# Binding around an isoleucine on ribosomal protein L30

One isoleucine gives this site its character. It sits in a loop of the target, with arginines, histidines and small polar residues around it, so a binder has to offer something greasy and something charged within a short distance. The target is 50S ribosomal protein L30 from Gemmatimonadota, a protein of the large ribosomal subunit. The binder is a small helical protein of 94 residues.

Target sequence: MARNPVVGRQGPGHRAATIPAESEAKTLDVRQTRSSIGHPDTMRRTLRALGIRHHQQTVRVTNTESIRGMLYKVRHLIEVTPA

Starting binder sequence: SNMSDDDVYDIVEDILDRIYKKYKLGDKDLDKMERIEDLIKSIVIKVKSSKERLKLIKEFEEALEKAAKKVREEGDEEALDEFIEKLEEIKKKQ

Here is the predicted structure of the unmutated complex.
């Protein structure tokens, strides 16, 4: 099975965030819930570009198409809630 | 230079990612590394002196590297758990 890591960040027990559509919320609270350790540097750079400087930090962002693209790239490391 | 809390977080994350990769730690170690990250950050930010923050970070880096080496080279998976226990004791005494 291609999805059988022992403790995988993309395994069945670790869900990708659901990102609200722009029509559902104009602003979002984004919290980094999983560490970027062991992931490609591009993911940490994306988190920094969102304004997230460290694990467990929450930031408020505007729900634009550009921001949604960034959130999608790191969806397995974050939690997204309407703000 | 005064070392801000954000500087602490950046430095700790860099160190842990480097050690994770250097010693080729596996998926089974990720939750432990995440716990270690949180513990080190919480301990260091309570220390107010930038000089003492750097000293403490270096000491934790050396201890973590020794533990990671034991995991990789000796198969001693408990080495990370023992380090976590030590960090938890240090945090408790703050």
């Amino acid at each position: 099975m291609a999805r059988n890591p022992v403790v995988g960040r993309q395994g069945p027990g670790h869900r990708a965030a659901t990102i609200p559509a722009e029509s559902e919320a104009k602003t979002l609270d984004v919290r980094q819930t999983r560490s970027s350790i062991g992931h490609p540097d591009t993911m940490r750079r994306t988190l920094r570009a969102l304004g997230i400087r460290h694990h467990q930090q929450t930031v408020r962002v505007t729900n634009t198409e550009s921001i949604r693209g960034m959130l999608y790239k790191v969806r397995h490391l974050i939690e997204v809630t309407p703000a | 230079s005064n070392m801000s809390d954000d500087d602490v977080y950046d430095i700790v994350e860099d160190i842990l990612d480097r050690i994770y990769k250097k010693y080729k730690l596996g998926d089974k170690d990720l939750d432990k590394m995440e716990r270690i990250e949180d513990l080190i950050k919480s301990i260091v930010i309570k220390v107010k002196s930038s000089k003492e923050r750097l000293k403490l970070i270096k000491e934790f880096e050396e201890a973590l590297e020794k533990a990671a080496k034991k995991v990789r080279e000796e198969g001693d998976e408990e080495a990370l758990d023992e380090f976590i226990e030590k960090l938890e004791e240090i945090k408790k005494k703050q």

The isoleucine is the target's Ile37. Near it lie the target's loop residues Arg34, Ser35, Gly38, His39, His54 and His55, the loop residue Arg53, and a helix carrying Asp41, Arg44 and Arg48.

The starting binder meets this surface with its first two helices. On helix 1, Leu16 and Tyr20 rest against target Ile37, while Asp10, Glu13 and Asp14 form salt bridges with target arginines. On helix 2, Asp31 and Glu34 pair with target Arg34, Glu37 bonds to target Ser35, and Asp38 bonds to target His55.

Every structure and every binding effect described here is computed, not measured, however plausible it looks.

All mutations below are in the binder. Each mutant is built on the working design, meaning the best-ranked version so far, and replaces it only if it is predicted to be better.

## Leucine 16 to methionine, lysine 41 to glutamate

Verdict on this double mutant: a predicted improved binder, and the new working design. On helix 1, Met16 keeps the contact with target Ile37 that Leu16 makes. On helix 2, Lys41 sits at the margin of target His54 and His55, and Glu41 stays marginal, near His54 only. Leu30, which is not mutated, now also reaches Ile37. A negative charge probably suits this arginine- and histidine-rich surface better than a positive one, but the two mutations are not separated.

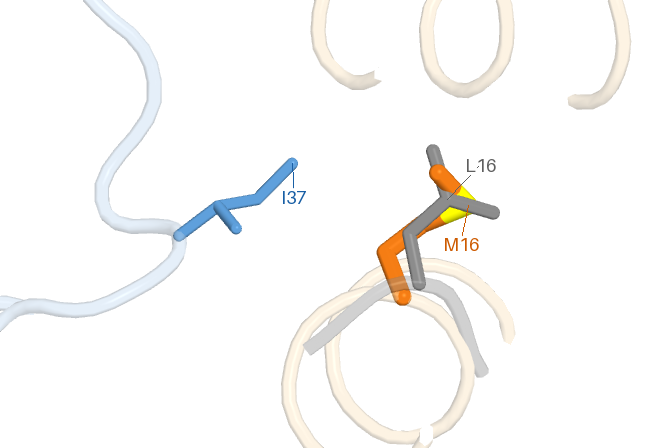
Leucine 16 to methionine beside target Ile37, with the old side chain in gray, the new one in orange and the target residue in blue. In every panel, a dashed line is a polar contact in that particular model; the text goes by what most predictions agree on, which may be fewer bonds.

## Aspartate 31 to asparagine, glutamate 34 to arginine, glutamate 41 to methionine

Consequence of this triple mutation: binding is predicted to weaken severely, so the working design stays. Before the change, Asp31 and Glu34 on helix 2 both form salt bridges with target Arg34. Glu34 also packs against target Arg34, Ser35 and His55, and its side chain bonds to the backbone of Ser35. The mutant gives no pose reliable enough to read new contacts from. A likely factor is charge, since Arg34 loses two acidic partners and faces a new arginine.

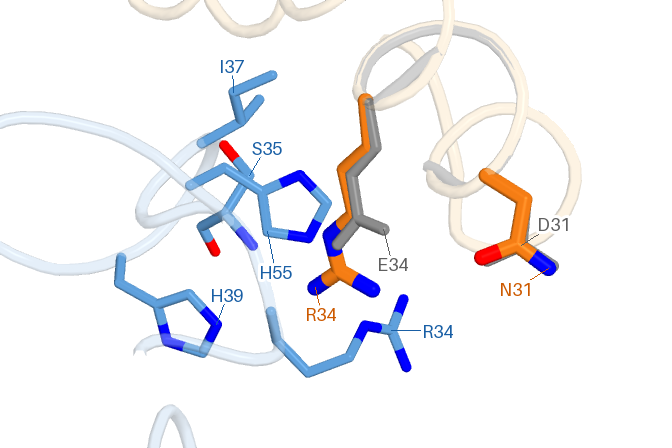
Glutamate 34 to arginine and aspartate 31 to asparagine, laid onto the earlier design's pose near target Arg34, Ser35 and His55.

## Glutamate 13 to glycine, aspartate 17 to glutamine, lysine 55 to arginine

The thing to know about this trio is that it is predicted to strengthen the interaction with the target, and it becomes the working design. On helix 1, Glu13 gives up a salt bridge with target Arg44, and Gly13 only grazes that residue. Asp17 bonds to the backbone of target Gly38 but sits close to target Asp41, which carries the same charge. Gln17 bonds to the backbone of both Gly38 and His39. Position 55, on helix 3, has no steady contact either way. Removing the repulsion between Asp17 and Asp41 may well outweigh the lost salt bridge.

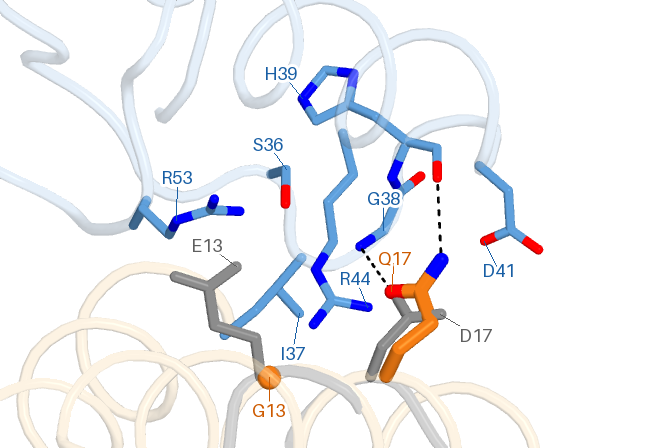
Aspartate 17 to glutamine and glutamate 13 to glycine, with target Gly38, His39, Asp41 and Arg44.

## Glutamine 17 to lysine, tyrosine 20 to asparagine, glutamate 37 to glutamine

Entry for this triple mutant: a predicted impaired binder, by a wide margin, and it is not kept. In the working design Gln17 holds the backbone of target Gly38 and His39, Tyr20 lies against target Ile37 and Gly38, and Glu37 on helix 2 bonds to target Ser35 while touching Ile37. The mutant's own contacts cannot be read with confidence. Asparagine is smaller and more polar than tyrosine, so it probably covers Ile37 less well, though the other two changes may contribute.

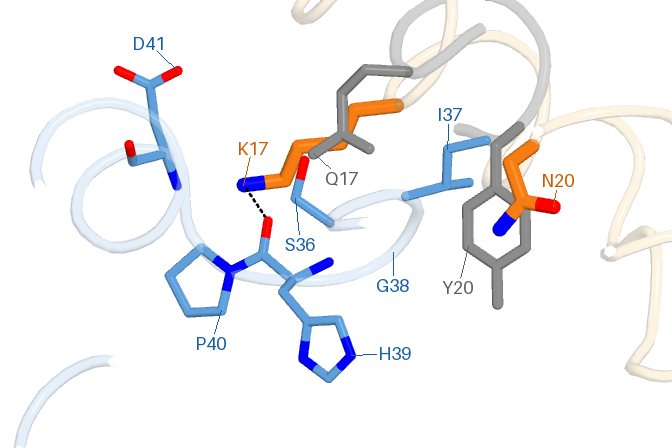
Glutamine 17 to lysine and tyrosine 20 to asparagine, near target Ile37, Gly38, His39 and Asp41.

## Aspartate 6 to asparagine, aspartate 27 to leucine, glutamate 34 to leucine

Consequence: strongly weakened binding, as predicted, and the working design is unchanged. Asp6, near the start of helix 1, packs against target Arg53 and forms a salt bridge with it. Asp27 has no steady target contact. Glu34 pairs with target Arg34, bonds to the backbone of Ser35 and now also bonds to His55. No dependable pose emerges for the mutant. Leucine cannot answer the charge of Arg34, which is a plausible part of the loss.

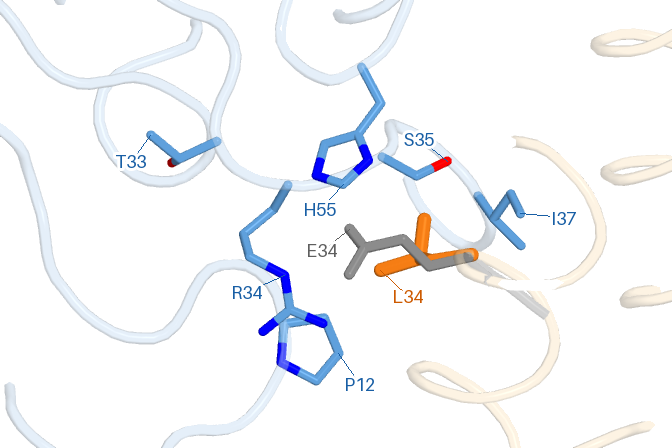
Glutamate 34 to leucine, laid onto the earlier design's pose near target Arg34, Ser35, Ile37 and His55.

## Glutamate 34 to alanine, glutamate 37 to valine, aspartate 38 to histidine

The thing to know about this cluster on helix 2 is that it is predicted to weaken the interaction with the target drastically. The working design stands. Glu34 serves target Arg34, Ser35 and His55, Glu37 serves Ser35 and Ile37, and Asp38 both bonds to and packs against His55. What replaces these contacts is unclear, because the predicted pose is not trustworthy. All three mutations remove an acid, which likely suits this basic stretch of the target poorly.

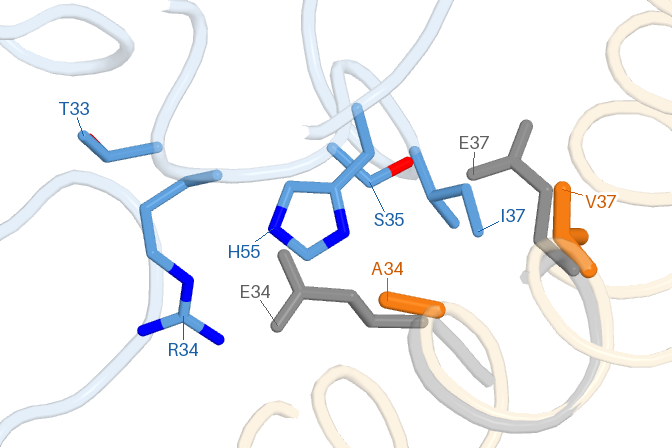
Glutamate 34 to alanine and glutamate 37 to valine, laid onto the earlier design's pose near target Arg34, Ser35, Ile37 and His55.

## Tyrosine 9 to tryptophan, glutamine 17 to asparagine, leucine 30 to phenylalanine

Verdict: a predicted weaker binder, and it is set aside. Here the contacts can be compared. Tyr9 on helix 1 packs against target Arg53 and His54, while Trp9 keeps only His54. Gln17 bonds to the backbone of Gly38 and His39, while Asn17 keeps only Gly38. On helix 2, Leu30 touches target Pro12 and Ile37, and Phe30 touches Arg34, Ser35 and Ile37 instead. Asparagine is shorter than glutamine, which may explain the missing His39 bond, but the overall loss belongs to the trio.

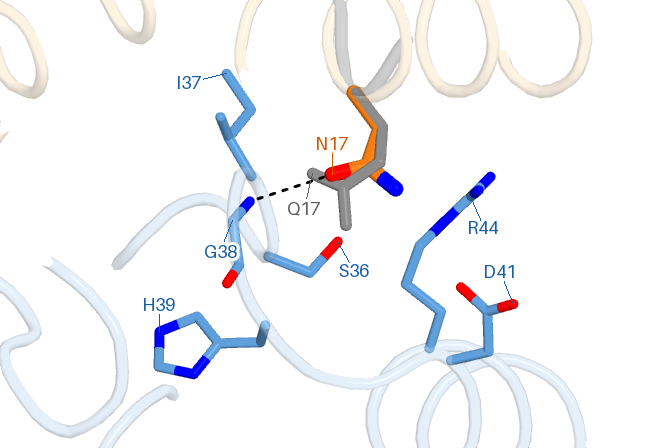
Glutamine 17 to asparagine near target Gly38, His39 and Asp41, with the old binder laid onto the new pose.

## Aspartate 6 to serine, glutamine 17 to tyrosine, glutamate 41 to methionine

Consequence: much weaker binding, according to the prediction, and no change to the working design. Ser6 hardly meets target Arg53, where Asp6 forms a salt bridge. Tyr17 packs against target Asp41 and loses the bonds to Gly38 and His39. Met41 now packs against His54. The whole binder also shifts: Leu30 and Asp31 gain contacts with target Arg9, while Asp10 loses its backbone bond to Arg44 and its salt bridge with Arg48. Serine has no charge to offer Arg53, which may be one contribution among several.

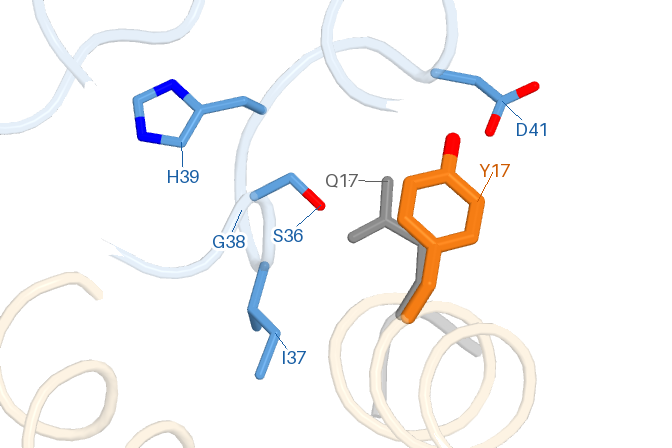
Glutamine 17 to tyrosine near target Ile37, Gly38, His39 and Asp41.

## Glycine 13 to alanine, glycine 26 to proline, aspartate 38 to asparagine

The thing to know about this trio is that it is predicted to weaken the interaction, though not drastically, and it is not carried forward. Ala13 stays as marginal to target Arg44 as Gly13 is. Position 26, in the loop between helices 1 and 2, has no steady target contact before or after. Asn38 keeps the bond to target His55 but no longer packs against it. The loss of negative charge at position 38 could matter, yet the contact changes are too small to settle the question.

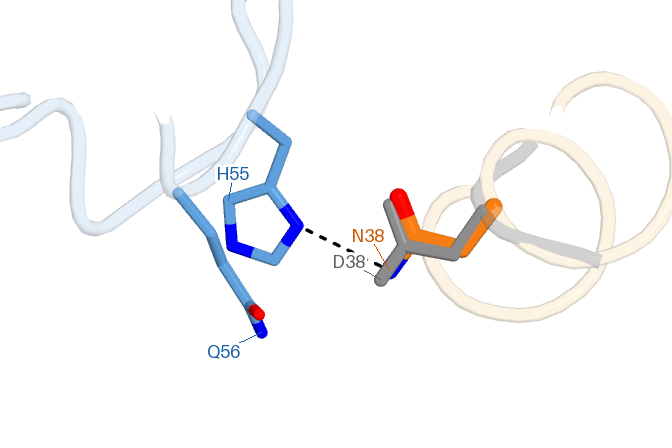
Aspartate 38 to asparagine near target His55 and Gln56.

## Aspartate 6 to histidine, aspartate 10 to histidine, methionine 16 to phenylalanine

Verdict: a far poorer binder in the prediction, so the working design remains. All three positions are on helix 1. Asp6 pairs with target Arg53. Asp10 forms a salt bridge with target Arg48 and packs against it, and its backbone bonds to Arg44. Met16 sits against Ile37. The mutant's pose is too uncertain to show what follows. Histidine lacks the negative charge that these arginines meet in the working design, a probable reason for at least part of the drop.

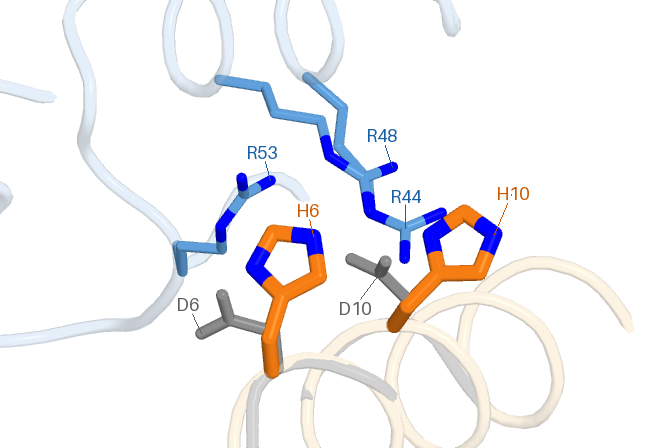
Aspartate 10 to histidine and aspartate 6 to histidine, laid onto the earlier design's pose near target Arg44, Arg48 and Arg53.

## Aspartate 10 to tyrosine, glutamine 17 to alanine, aspartate 31 to phenylalanine

Consequence: a large predicted loss of binding, and the working design holds. Asp10 pairs with target Arg48, Asp31 pairs with target Arg34, and Gln17 bonds to the backbone of Gly38 and His39. None of these can be traced in the mutant, whose placement is unreliable. Two acids facing arginines give way to uncharged aromatic rings, which likely costs more than the rings return. Alanine at position 17 is a further change that this mutant cannot separate.

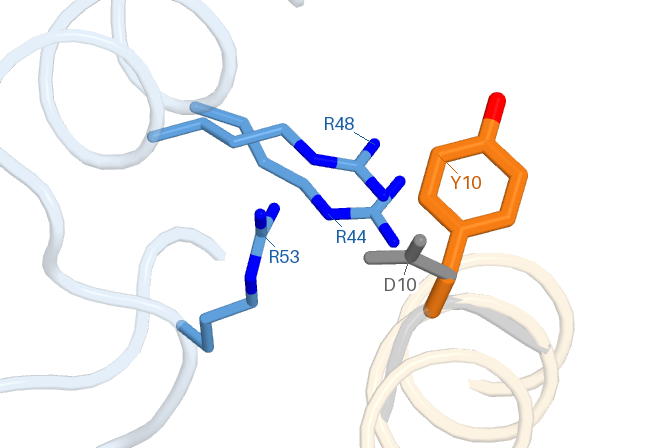
Aspartate 10 to tyrosine, laid onto the earlier design's pose near target Arg44, Arg48 and Arg53.

## Isoleucine 11 to threonine, arginine 18 to tyrosine, aspartate 27 to glutamate

The thing to know about this trio is that it is predicted to weaken the interaction with the target, and it is dropped. Positions 11 and 18 are on helix 1 and position 27 is on helix 2. None of them has a steady target contact, either before or after mutation. The interface therefore offers no explanation for the loss.

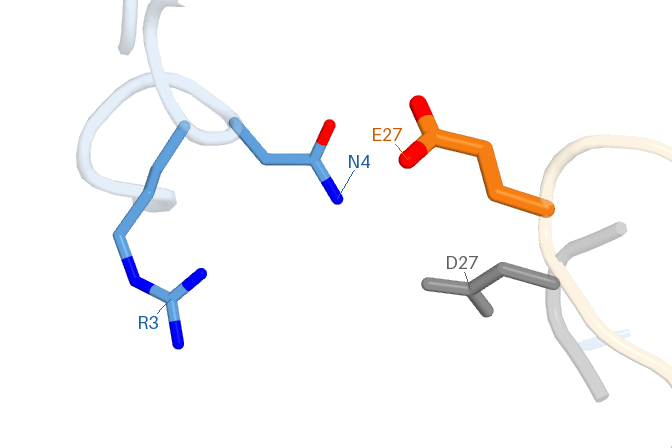
Aspartate 27 to glutamate, with target Arg3 and Asn4.

## Aspartate 14 to glutamate, glutamate 34 to serine, aspartate 38 to glutamate

Verdict: a predicted impaired binder, and severely so. The working design is kept. Asp14 on helix 1 forms a salt bridge with target Arg44, Glu34 holds Arg34, Ser35 and His55, and Asp38 holds His55. The new contacts cannot be assigned. Glutamate at positions 14 and 38 preserves the charge, whereas Ser34 cannot pair with Arg34, so that lost pairing is a reasonable suspect. The longer side chains at the other two positions are not ruled out.

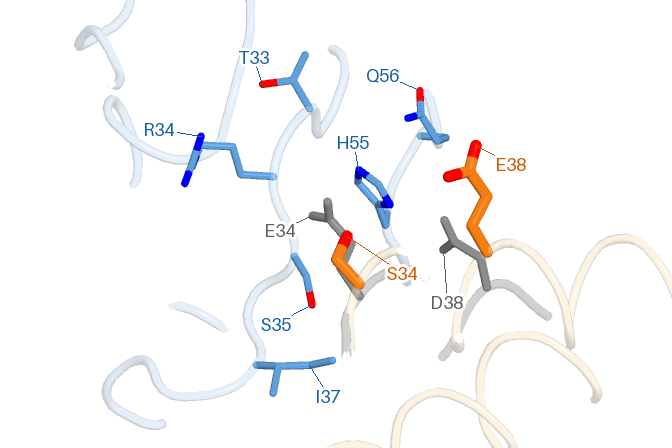
Glutamate 34 to serine and aspartate 38 to glutamate, near target Arg34, Ser35, Ile37 and His55.

## Glycine 13 to glutamate, lysine 28 to histidine, glutamate 78 to lysine

Consequence: weakened binding in the prediction, with the working design unchanged. Glu13 forms salt bridges with target Arg44 and Arg48, where Gly13 only brushes Arg44. Positions 28, on helix 2, and 78, on helix 4, have no steady contact with the target in either version. The visible change is a gain, so the contacts do not explain the result. They do show that an added salt bridge need not bring a better prediction.

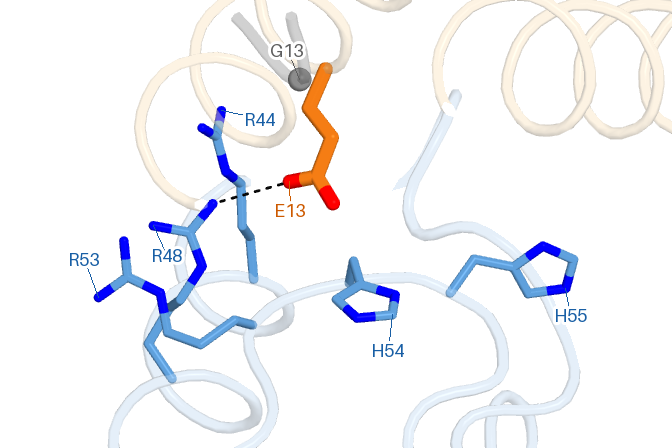
Glycine 13 to glutamate near target Arg44, Arg48 and Arg53.

## Glutamine 17 to aspartate, leucine 30 to arginine, aspartate 38 to leucine

The thing to know about this trio is that it is predicted to weaken the interaction with the target greatly, and it goes no further. Gln17 bonds to the backbone of Gly38 and His39, Leu30 packs against target Pro12 and Ile37, and Asp38 engages His55. The mutant yields no pose worth interpreting. Arginine is charged where leucine is greasy, a likely mismatch beside Pro12 and Ile37, but the three changes cannot be told apart.

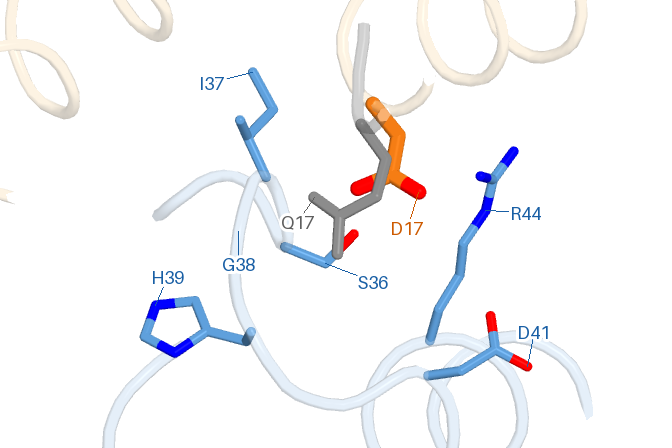
Glutamine 17 to aspartate near target Gly38, His39 and Asp41.

## Aspartate 38 to arginine, glutamate 41 to lysine

Verdict: a much worse binder, as predicted, and the working design stays. Both positions are on helix 2. Asp38 bonds to and packs against target His55, and Glu41 lies at the edge of His54. Their replacements cannot be placed with confidence. Both mutations turn a negative charge positive next to a basic surface, so repulsion is the natural inference.

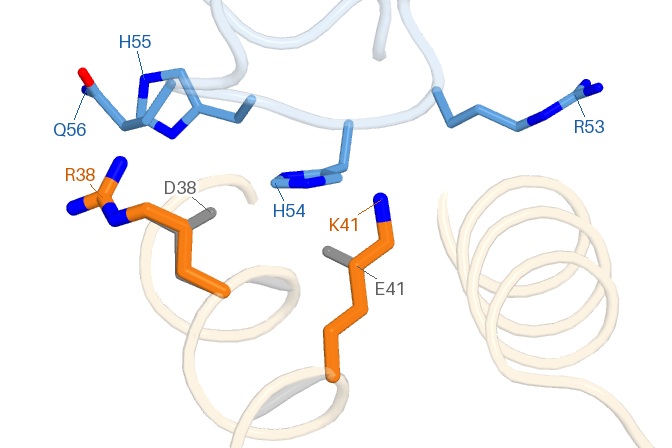
Aspartate 38 to arginine and glutamate 41 to lysine, laid onto the earlier design's pose near target Arg53, His54 and His55.

## Methionine 16 to leucine, glutamine 17 to aspartate, arginine 55 to lysine

Consequence: binding is predicted to weaken by a large amount, and the mutant is rejected. All three mutations restore residues of the starting binder. Leu16 still packs against target Ile37, and position 55 still has no steady contact. Asp17 keeps the bond to the backbone of Gly38, loses the one to His39 and again sits near the like-charged Asp41. That repulsion is the clearest candidate in the contacts, though it is not tested alone.

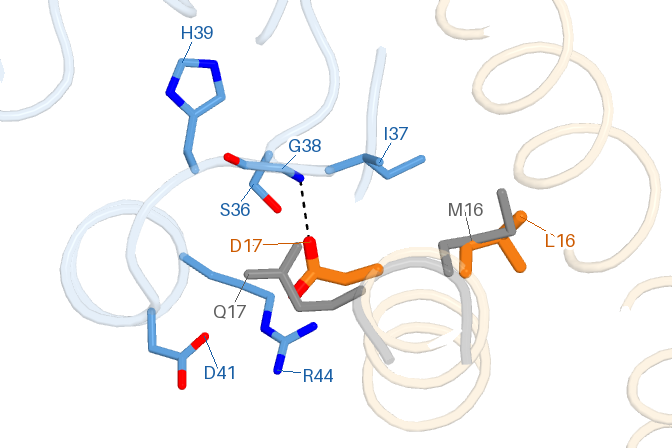
Glutamine 17 to aspartate and methionine 16 to leucine, near target Ile37, Gly38, His39 and Asp41.

## Aspartate 6 to glutamate, aspartate 27 to serine, leucine 30 to tyrosine

The thing to know about this trio is that it is predicted to leave the strength of the interaction about where it was, so the working design is retained. Glu6 still packs against target Arg53 but loses the salt bridge. Position 27 remains without contact. Tyr30 gives up Pro12, keeps Ile37, and adds packing on His14, Arg34 and Ser35, with bonds to His14 and to the backbone of Ser35. Gln17 also gains a bond to Asp41. Gains and losses may roughly cancel.

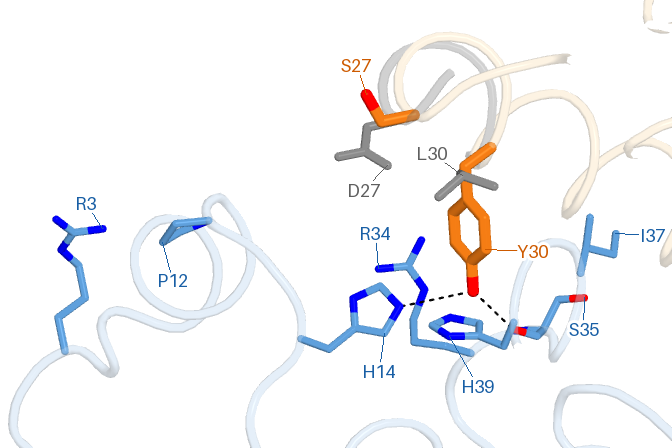
Leucine 30 to tyrosine and aspartate 27 to serine, with target Pro12, His14, Arg34, Ser35 and Ile37.

## Aspartate 6 to asparagine, lysine 21 to arginine, lysine 86 to glutamate

Verdict: a predicted improved binder, and it replaces the working design. Asn6 still packs against target Arg53, without the salt bridge. On helix 1, Lys21 has no steady contact in the previous version, while Arg21 forms a salt bridge with target Asp41. Position 86, on helix 4, does not touch the target steadily in either form. The new pairing of opposite charges at Asp41 is a plausible source of the gain, but the mutations arrive together.

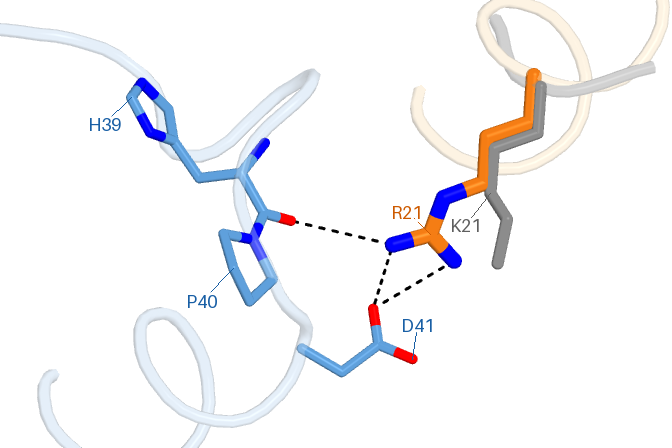
Lysine 21 to arginine near target His39, Pro40 and Asp41.

## The final design

This last mutant is the best design overall, and it is predicted to bind far better than the starting binder. Relative to the start it carries Asn6, Gly13, Met16, Gln17, Arg21, Glu41, Arg55 and Glu86.

Final binder sequence: SNMSDNDVYDIVGDIMQRIYRKYKLGDKDLDKMERIEDLIESIVIKVKSSKERLRLIKEFEEALEKAAKKVREEGDEEALDEFIEELEEIKKKQ

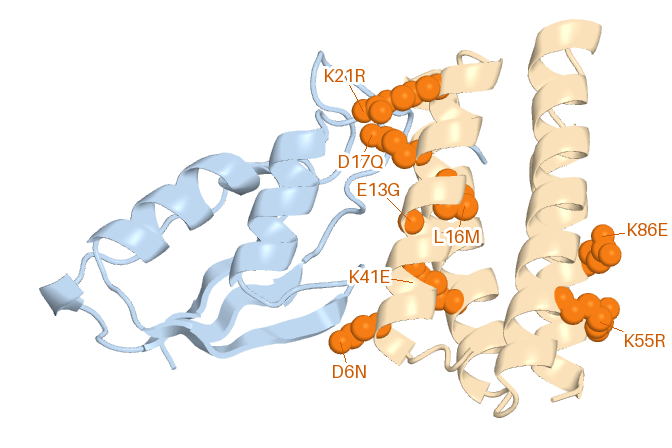
The whole final complex, with the target in pale blue, the binder in pale orange and the side chains that differ from the start shown as orange spheres.

## What this target wants from a binder

The predictions favor a binder that covers target Ile37 with greasy or aromatic side chains and surrounds it with well-placed acids. Met16, Tyr20 and Leu30 do the covering. Tyrosine is tolerated at position 30 in a mutant of equal rank, whereas arginine there appears only in a much weaker one.

Helix 2 needs its acids. Glu34 meets target Arg34, Ser35 and His55, and every mutant that replaces it, whether with arginine, leucine, alanine or serine, is predicted to be far worse. Each also carries other mutations, so the pattern is strong but not proof. Asp31, Glu37 and Asp38 also look worth keeping. At position 38 even glutamate appears in a failed combination, so charge alone may not be enough.

On helix 1, Asp10 and Asp14 supply negative charge to target Arg44, Arg48 and Arg53. More acid is not always better, however: Gly13 is favored over Glu13 in two separate combinations, despite the salt bridges glutamate makes. Position 6 is also less strict than it looks, since asparagine, which makes no salt bridge, is part of the best design.

Target Asp41 reverses the rule. Near it the predictions favor neutral Gln17, which bonds to the backbone of Gly38 and His39, and positive Arg21. Aspartate at position 17 is best avoided.

The main things to avoid, then, are positive charge facing the target's arginines and histidines, negative charge beside Asp41, and the assumption that a new contact always helps. Mutations far from the interface can also accompany a loss that the contacts do not explain.